Client: The target is a DUF2383 domain-containing protein from Verrucomicrobiaceae, possibly just one domain of it.

Target sequence: MNDPEACIHACNKLLRGELTAIETYMHVIGNCDEQVVVHTLDRIRGDHEQNANILRFQLSALGAVPDAGSDIWGAVKQTMENAAALLSDVSAITALISSERTRIREYENALLNPDLKEEIKVRLRDENLPRLRDHVVSLEVVTGR

Starting minibinder: LIDYLRNNPPTDPDSAFQYVIALAQAVDEADGDEEDMDELEFFLPQAQEKIDEFQAEKRRRNQ

Predicted complex (target, then binder):
Amino acid sequence: MNDPEACIHACNKLLRGELTAIETYMHVIGNCDEQVVVHTLDRIRGDHEQNANILRFQLSALGAVPDAGSDIWGAVKQTMENAAALLSDVSAITALISSERTRIREYENALLNPDLKEEIKVRLRDENLPRLRDHVVSLEVVTGR
Amino acid sequence: LIDYLRNNPPTDPDSAFQYVIALAQAVDEADGDEEDMDELEFFLPQAQEKIDEFQAEKRRRNQ
């Protein structure tokens, strides 16, 4: 029998990561002048919002309240915005690819986590993780142009 | 991750953005641990100071 508290913890970790990704994309989009790039990044941000919604649904089904983050998060968001303003579009997209690969590793680790319920793993494997892999491809296409 | 943040302060605008992404991830992973949060609260202002320096350098180059 899986430990419900450990399962909730694992889901919250993934959710916080998706919220971080959404924030990251928002700042990069805000500093990007090219409409084709902006459209692509905004679509990917929407995918992260869907991933977050899946995780929120899983947490609700487990009887948990999604973790909203800490007091430091406001300062982190401001620092991220300031840092993003310094980047060229190419450097920003390169950073997004690295972030997506980190997120992929976190999901792959979650699929190996014995504390995560199998029904949740199926959802992540079939929905959340494939989206992230597609993001890397999409971002590489944008950079390769 | 906290070890990375401690040992790899930003050196340029590109590394600064990567650093702040890593800092955001570390806040997520710390999950309220007091010792980890104390270190992150120390790292964040130092990163912002470096970013301010890079911003000032950029403005001078654009003059």

Consultant: Every structure and binding outcome here is a computed prediction, not a measurement.

Client: In the binder, do Leu40 to Arg, Glu41 to Leu, Gln48 to Arg and Lys58 to Gln push affinity up or down?

Consultant: Down, in the prediction, with no reliable bound structure. Gln48, on the binder's second helix, hydrogen-bonds to target Thr79 and Asn82. Arginine may fit there poorly, but the replacements share the blame.

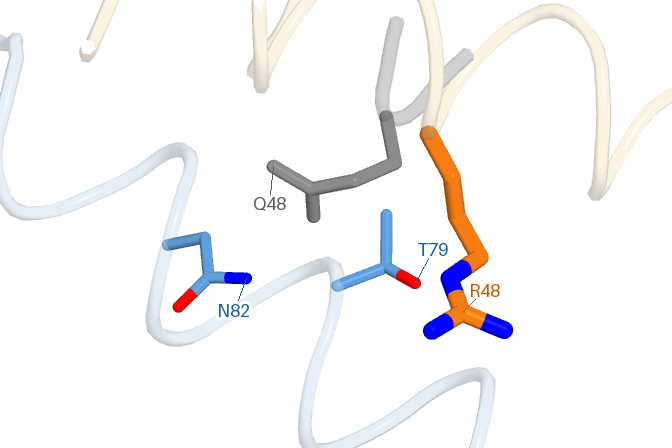
Gln48 to Arg beside target Thr79 and Asn82, with the old side chain gray, the new one orange and target residues blue. Dashes in these pictures mark polar contacts in a single prediction; only those that persist from model to model count as bonds in the text.

Client: Give me a call on Asp14 to Asn, Ile21 to Leu, Ala24 to Ile and Glu29 to Ala: keep, cut or indifferent?

Consultant: Cut; predicted binding worsens, and the binder's placement becomes uncertain. All lie on its first helix, where Ala24 rests against target Trp73. Isoleucine could crowd that spot.

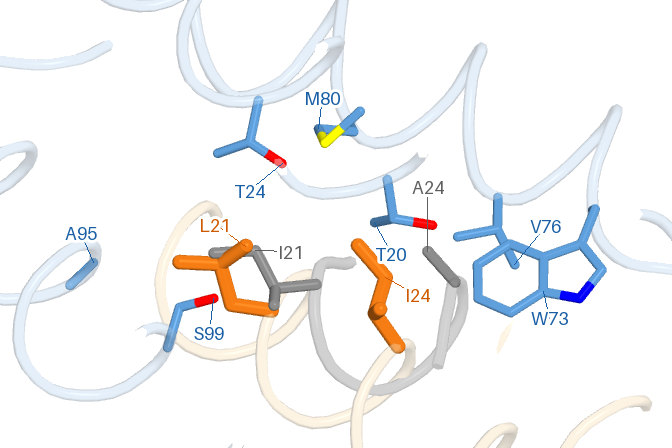
Ala24 to Ile and Ile21 to Leu near target Thr24, Trp73 and Ala95.

Client: Are Pro13 to Val and Glu29 to Gln tolerated without loss of affinity?

Consultant: Yes, with predicted affinity about unchanged. Valine retains target Leu86 and reaches Leu87. Glutamine removes a like charge near target Glu106 but leaves Lys13, perhaps an even trade. The starting design remains the running best.

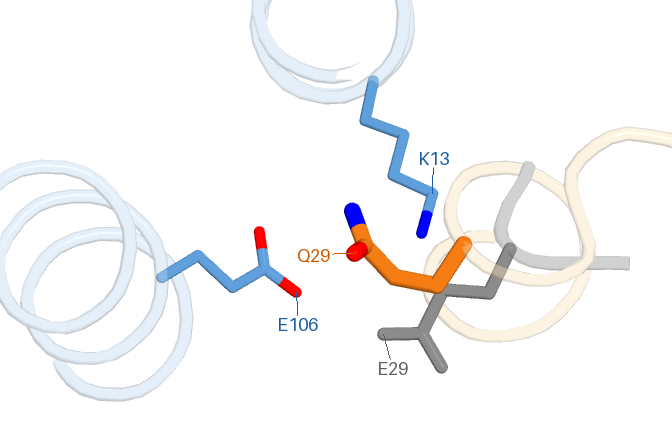
Glu29 to Gln with target Lys13 and Glu106.

Client: Could Glu41 to Gln cost the binder some grip?

Consultant: No, the modelled grip holds steady. Both side chains lie against target Ile72, so the charge seems dispensable. Without a gain, Glu41 stays.

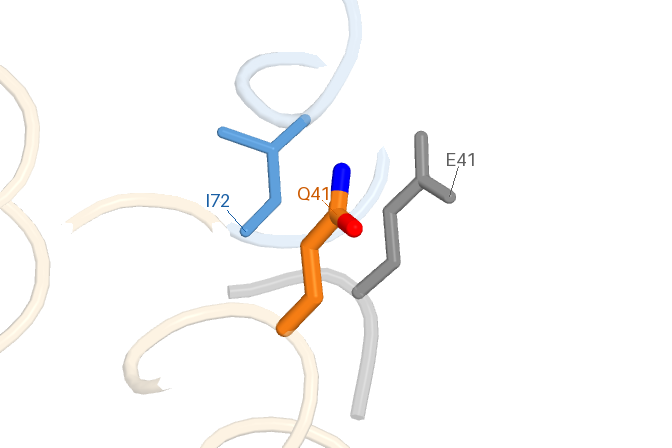
Glu41 to Gln beside target Ile72.

Client: What's your opinion on Phe54 to Val: up or down?

Consultant: Down, by prediction, with no dependable binding arrangement. Phe54 only grazes target Leu86, which hardly explains the loss. Its ring might support the binder's own fold.

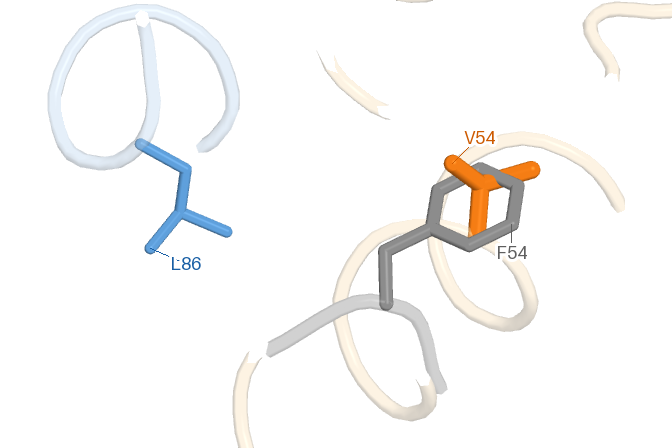
Phe54 to Val near target Leu86.

Client: Keep, cut or indifferent on Asp28 to Asn?

Consultant: Keep; predicted binding improves, giving a new running best. This first-helix position retains its packing and backbone hydrogen bond with target Arg16 but loses a hydrogen bond to Thr20. Those contacts don't explain the gain; the site may prefer a neutral amide.

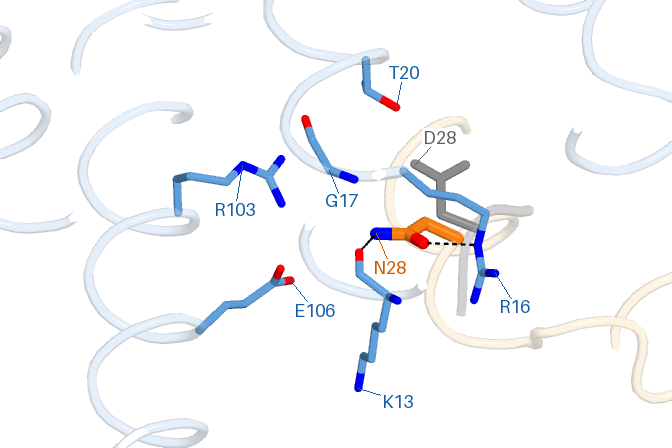
Asp28 to Asn among target Arg16, Thr20 and Glu106.

Client: Does the binder tolerate Ala16 to Asn with Ile51 to Leu?

Consultant: No, predicted affinity is lost. Position 16 still just brushes target Ala83, while Leu51 adds target Leu86 to its neighbours Asn82 and Ala83. However, binder Glu41 leaves target Ile72 and binder Gln48 loses its bond to Asn82, suggesting that the second helix shifts.

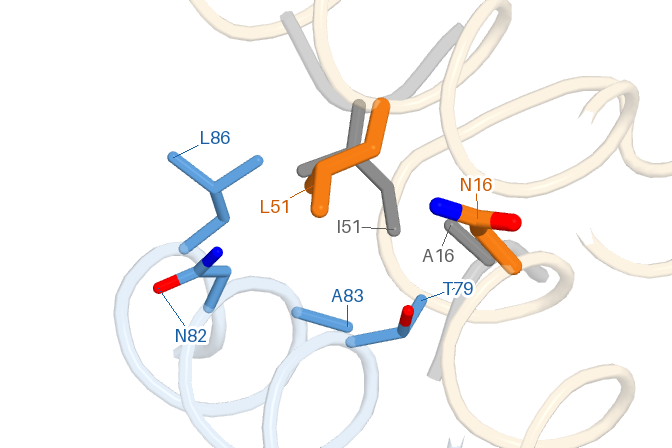
Ile51 to Leu and Ala16 to Asn near target Asn82, Ala83 and Leu86.

Client: Could Pro13 to Phe, Ala24 to Tyr, Ile51 to Lys and Gln55 to Asn loosen the grip?

Consultant: Yes, the predicted grip loosens greatly, and no convincing complex emerges. Tyrosine may be too large beside target Trp73, and lysine brings charge to the packing against target Ala83. Neither is tested alone.

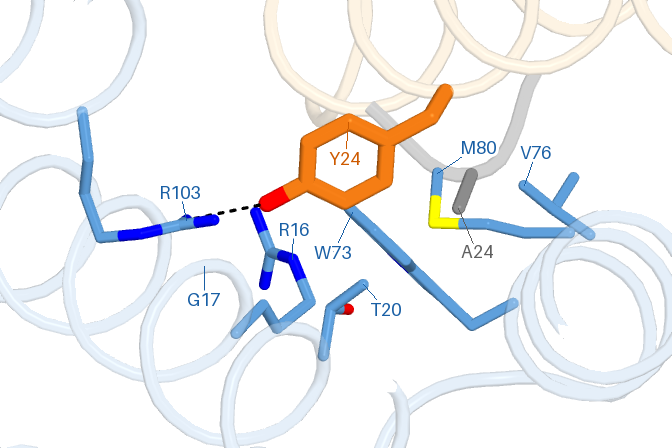
Ala24 to Tyr near target Thr20, Trp73 and Met80.

Client: Which way do Ala16 to Gly, Glu29 to Asp, Gln48 to His and Gln55 to Ser move affinity?

Consultant: Neither direction, the prediction suggests, so none is adopted. His48 preserves the hydrogen bonds to target Thr79 and Asn82, Asp29 pairs with target Lys13, and Ser55 bonds to the backbone of Asn82. Meanwhile binder Pro13 and Asp14 lose contacts with target Leu86, Leu87 and Ser91, possibly offsetting the gains.

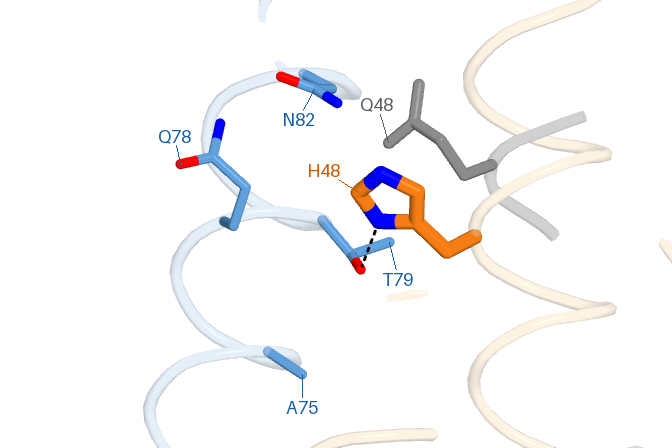
Gln48 to His with target Gln78, Thr79 and Asn82.

Client: What's your call on Gln25 to Trp with Glu41 to Arg?

Consultant: Indifferent; computed binding is flat. Tryptophan trades a hydrogen bond to target Glu106 for packing against it. Arginine stays on target Ile72 and adds a salt bridge to Asp71, yet the pair earns no place in the running best.

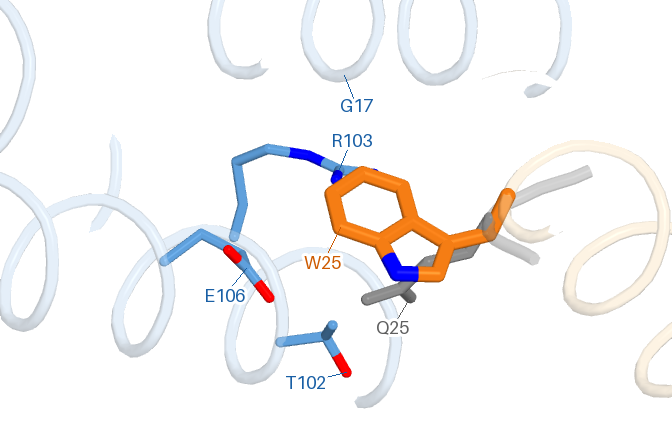
Gln25 to Trp near target Arg103 and Glu106.

Client: Are Val20 to Ile, Gln25 to Met, Glu29 to Phe and Leu44 to Lys tolerated?

Consultant: No, predicted affinity falls sharply, leaving no trustworthy docked structure. Binder Leu44 covers target Ile72, Ala75, Val76 and Thr79, and binder Val20 meets Thr79 and Met80. Charge or extra bulk on this largely nonpolar surface is a plausible cause.

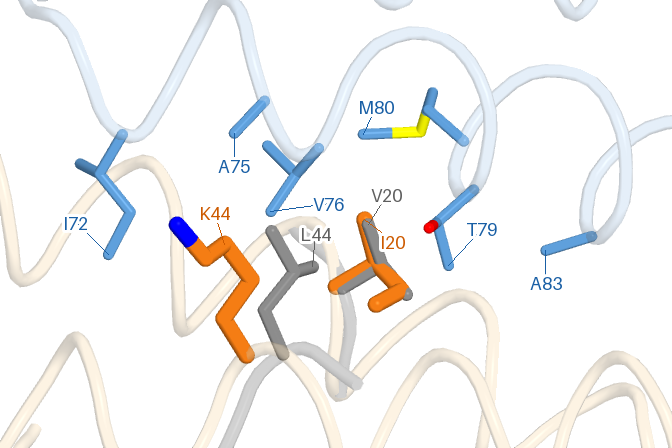
Leu44 to Lys and Val20 to Ile near target Ile72, Val76, Thr79 and Met80.

Client: Might Ile21 to Asn, Gln25 to Glu, Gln48 to Thr and Ile51 to Asp cost some grip?

Consultant: Yes, a great deal in the model, which cannot place the binder with confidence. Polar groups replace the hydrophobic side chains facing target Thr24 and Ala83, and threonine may be too short to bond with target Asn82. Any could contribute.

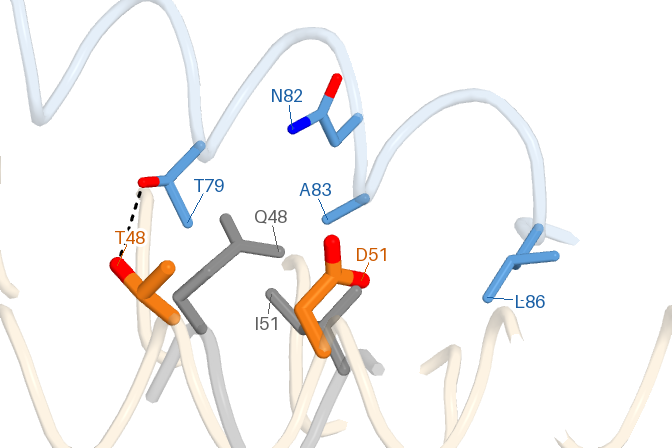
Ile51 to Asp and Gln48 to Thr near target Thr79, Asn82 and Ala83.

Client: Up or down for Asn28 to Asp, Glu41 to Arg, Leu44 to Val and Gln55 to Trp?

Consultant: Down, as predicted affinity goes. Asp28 regains target Thr20 but undoes an earlier improvement, and the smaller Val44 holds only target Ala75. Arg41's salt bridge to target Asp71 and Trp55's contacts with target Asn82 and Ala85 apparently cannot compensate.

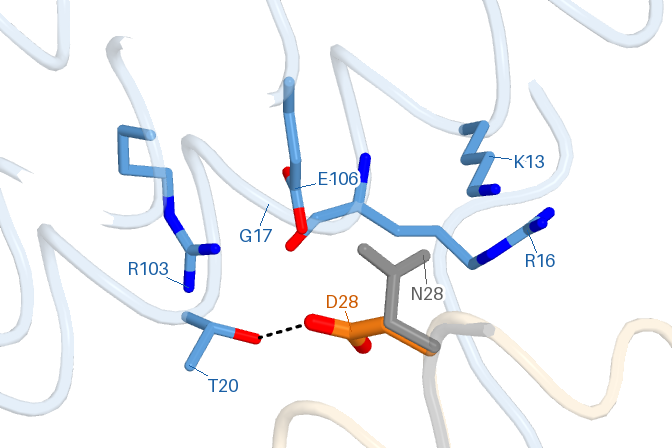
Asn28 to Asp with target Arg16, Thr20 and Glu106.

Client: Would you keep or cut Ile21 to Leu with Met37 to Ile?

Consultant: Keep; modelled binding improves, and both join the running best. Leu21 sits against target Thr24 as isoleucine does, while position 37 eases away from target Ile72. The contacts don't account for the gain, and neither replacement can claim it alone.

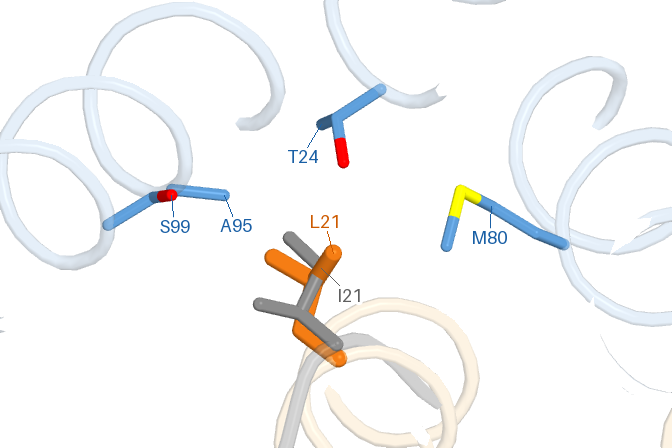
Ile21 to Leu near target Thr24, Met80 and Ala95.

Client: Can the binder take Leu44 to His and Ile51 to Leu without losing affinity?

Consultant: No, the predicted loss is large. Histidine hydrogen-bonds to target Thr79 and the backbone of Ala75 but gives up Ile72, and Leu51 loses target Asn82. Polar bonds seem a poor substitute for this packing.

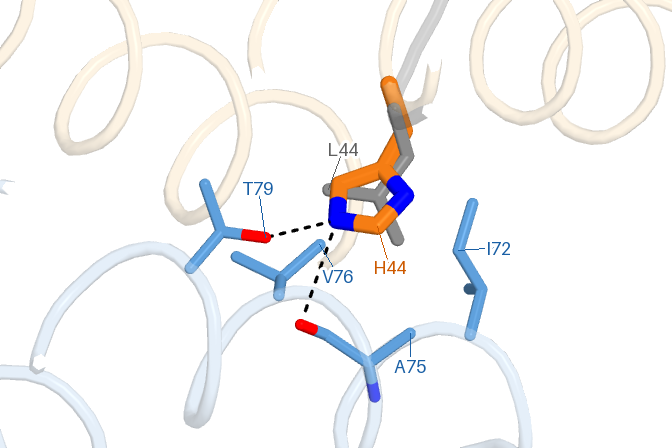
Leu44 to His with target Ile72, Ala75, Val76 and Thr79.

Client: Could Ile2 to Arg, Asp14 to Pro, Glu34 to Pro and Ala47 to Leu weaken the grip?

Consultant: No, the predicted grip tightens, and all enter the running best. Pro14 gives up a hydrogen bond to target Ser91 but nestles against it and Leu87. The others make no lasting target contact. Prolines near helix starts can steady a fold, so the benefit may be partly internal.

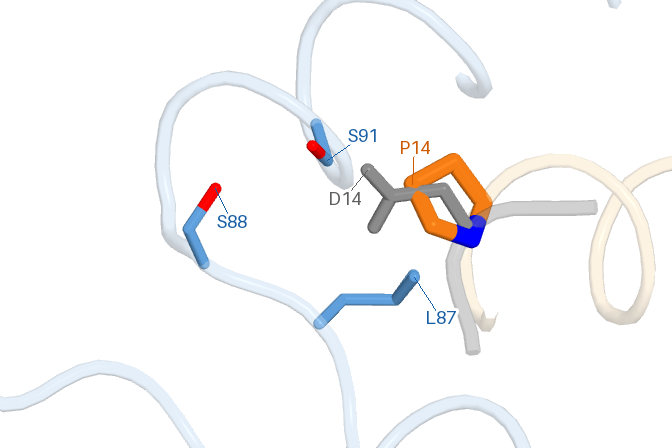
Asp14 to Pro beside target Leu87 and Ser91.

Client: In your opinion, do Ala24 to Leu and Gln25 to Glu raise or lower affinity?

Consultant: They lower predicted affinity greatly. Leu24 reaches beyond target Trp73 to Thr20, Val76 and Met80, but binder Gln48 loses its bond to target Asn82, as though the bulk wedges the partners apart. Glu25 pairs with target Arg103 but puts like charge beside Glu106.

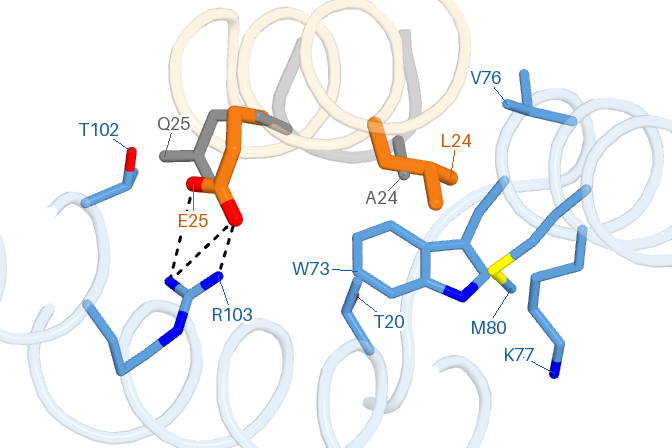
Ala24 to Leu and Gln25 to Glu near target Trp73, Met80 and Arg103.

Client: And your call on Gln18 to Glu, Gln25 to Arg, Val27 to Ile and Pro45 to Ala?

Consultant: Indifferent; predicted binding is about level, so none is kept. Ile27 retains target Ile72 and Trp73, and positions 18 and 45 contribute little contact. Arg25 trades bonds with target Arg103 and Glu106 for packing against Thr102, while binder Asp31 switches its salt bridge from target Arg16 to Lys13.

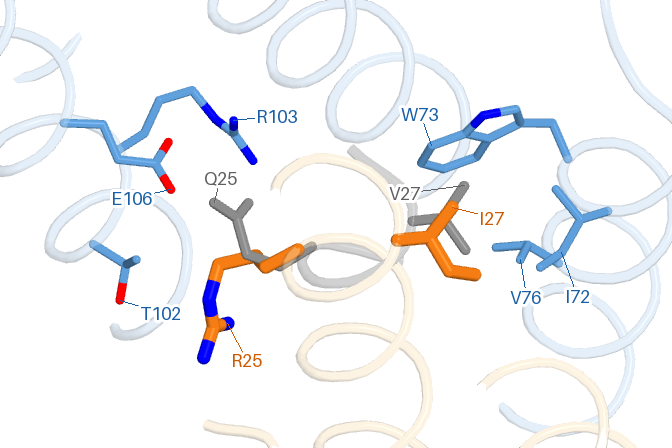
Val27 to Ile and Gln25 to Arg near target Ile72, Trp73 and Thr102.

Client: Which design is best overall?

Consultant: The one carrying Ile2 to Arg, Asp14 to Pro, Ile21 to Leu, Asp28 to Asn, Glu34 to Pro, Met37 to Ile and Ala47 to Leu. It is predicted to bind far better than the start, with a confidently modelled interface.

Final sequence: LRDYLRNNPPTDPPSAFQYVLALAQAVNEADGDPEDIDELEFFLPQLQEKIDEFQAEKRRRNQ

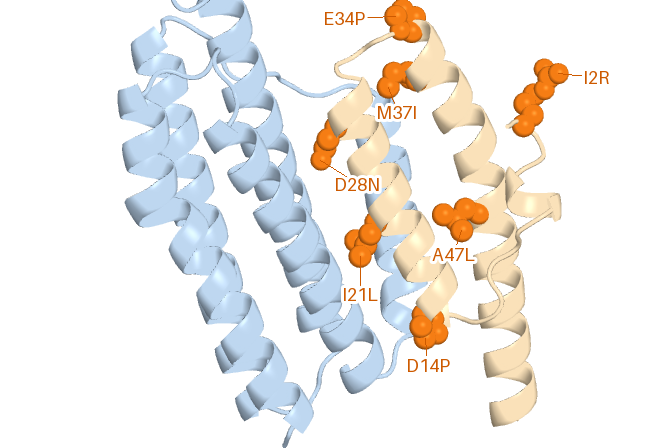
The final complex, with the target pale blue, the binder pale orange and side chains that differ from the start as orange spheres.

Client: What does this target want from a binder?

Consultant: The predictions favor a nonpolar center with polar edges. On the binder's first helix, Phe17 spans target Thr24, Met80, Ala83, Ala84, Leu87 and Ala95, supported by binder Val20 and Leu21. Binder Pro13 and Pro14 cover target Leu86 and Leu87, while a small Ala24 and Val27 meet target Trp73. On the second helix, binder Leu44 and Ile51 supply aliphatic packing along target Ala75 to Ala83.

At the edges, they favor neutral Asn28 by target Arg16, where binder Asp31 also forms a salt bridge, and a hydrogen-bonding residue such as Gln48 facing target Thr79 and Asn82. Binder positions 25, 29 and 41 accept some variety.

They disfavor aspartate at binder position 28 and valine for Phe54. Enlarging binder Ala24 or replacing Leu44 or Ile51 also looks risky, though that evidence comes only from combined replacements.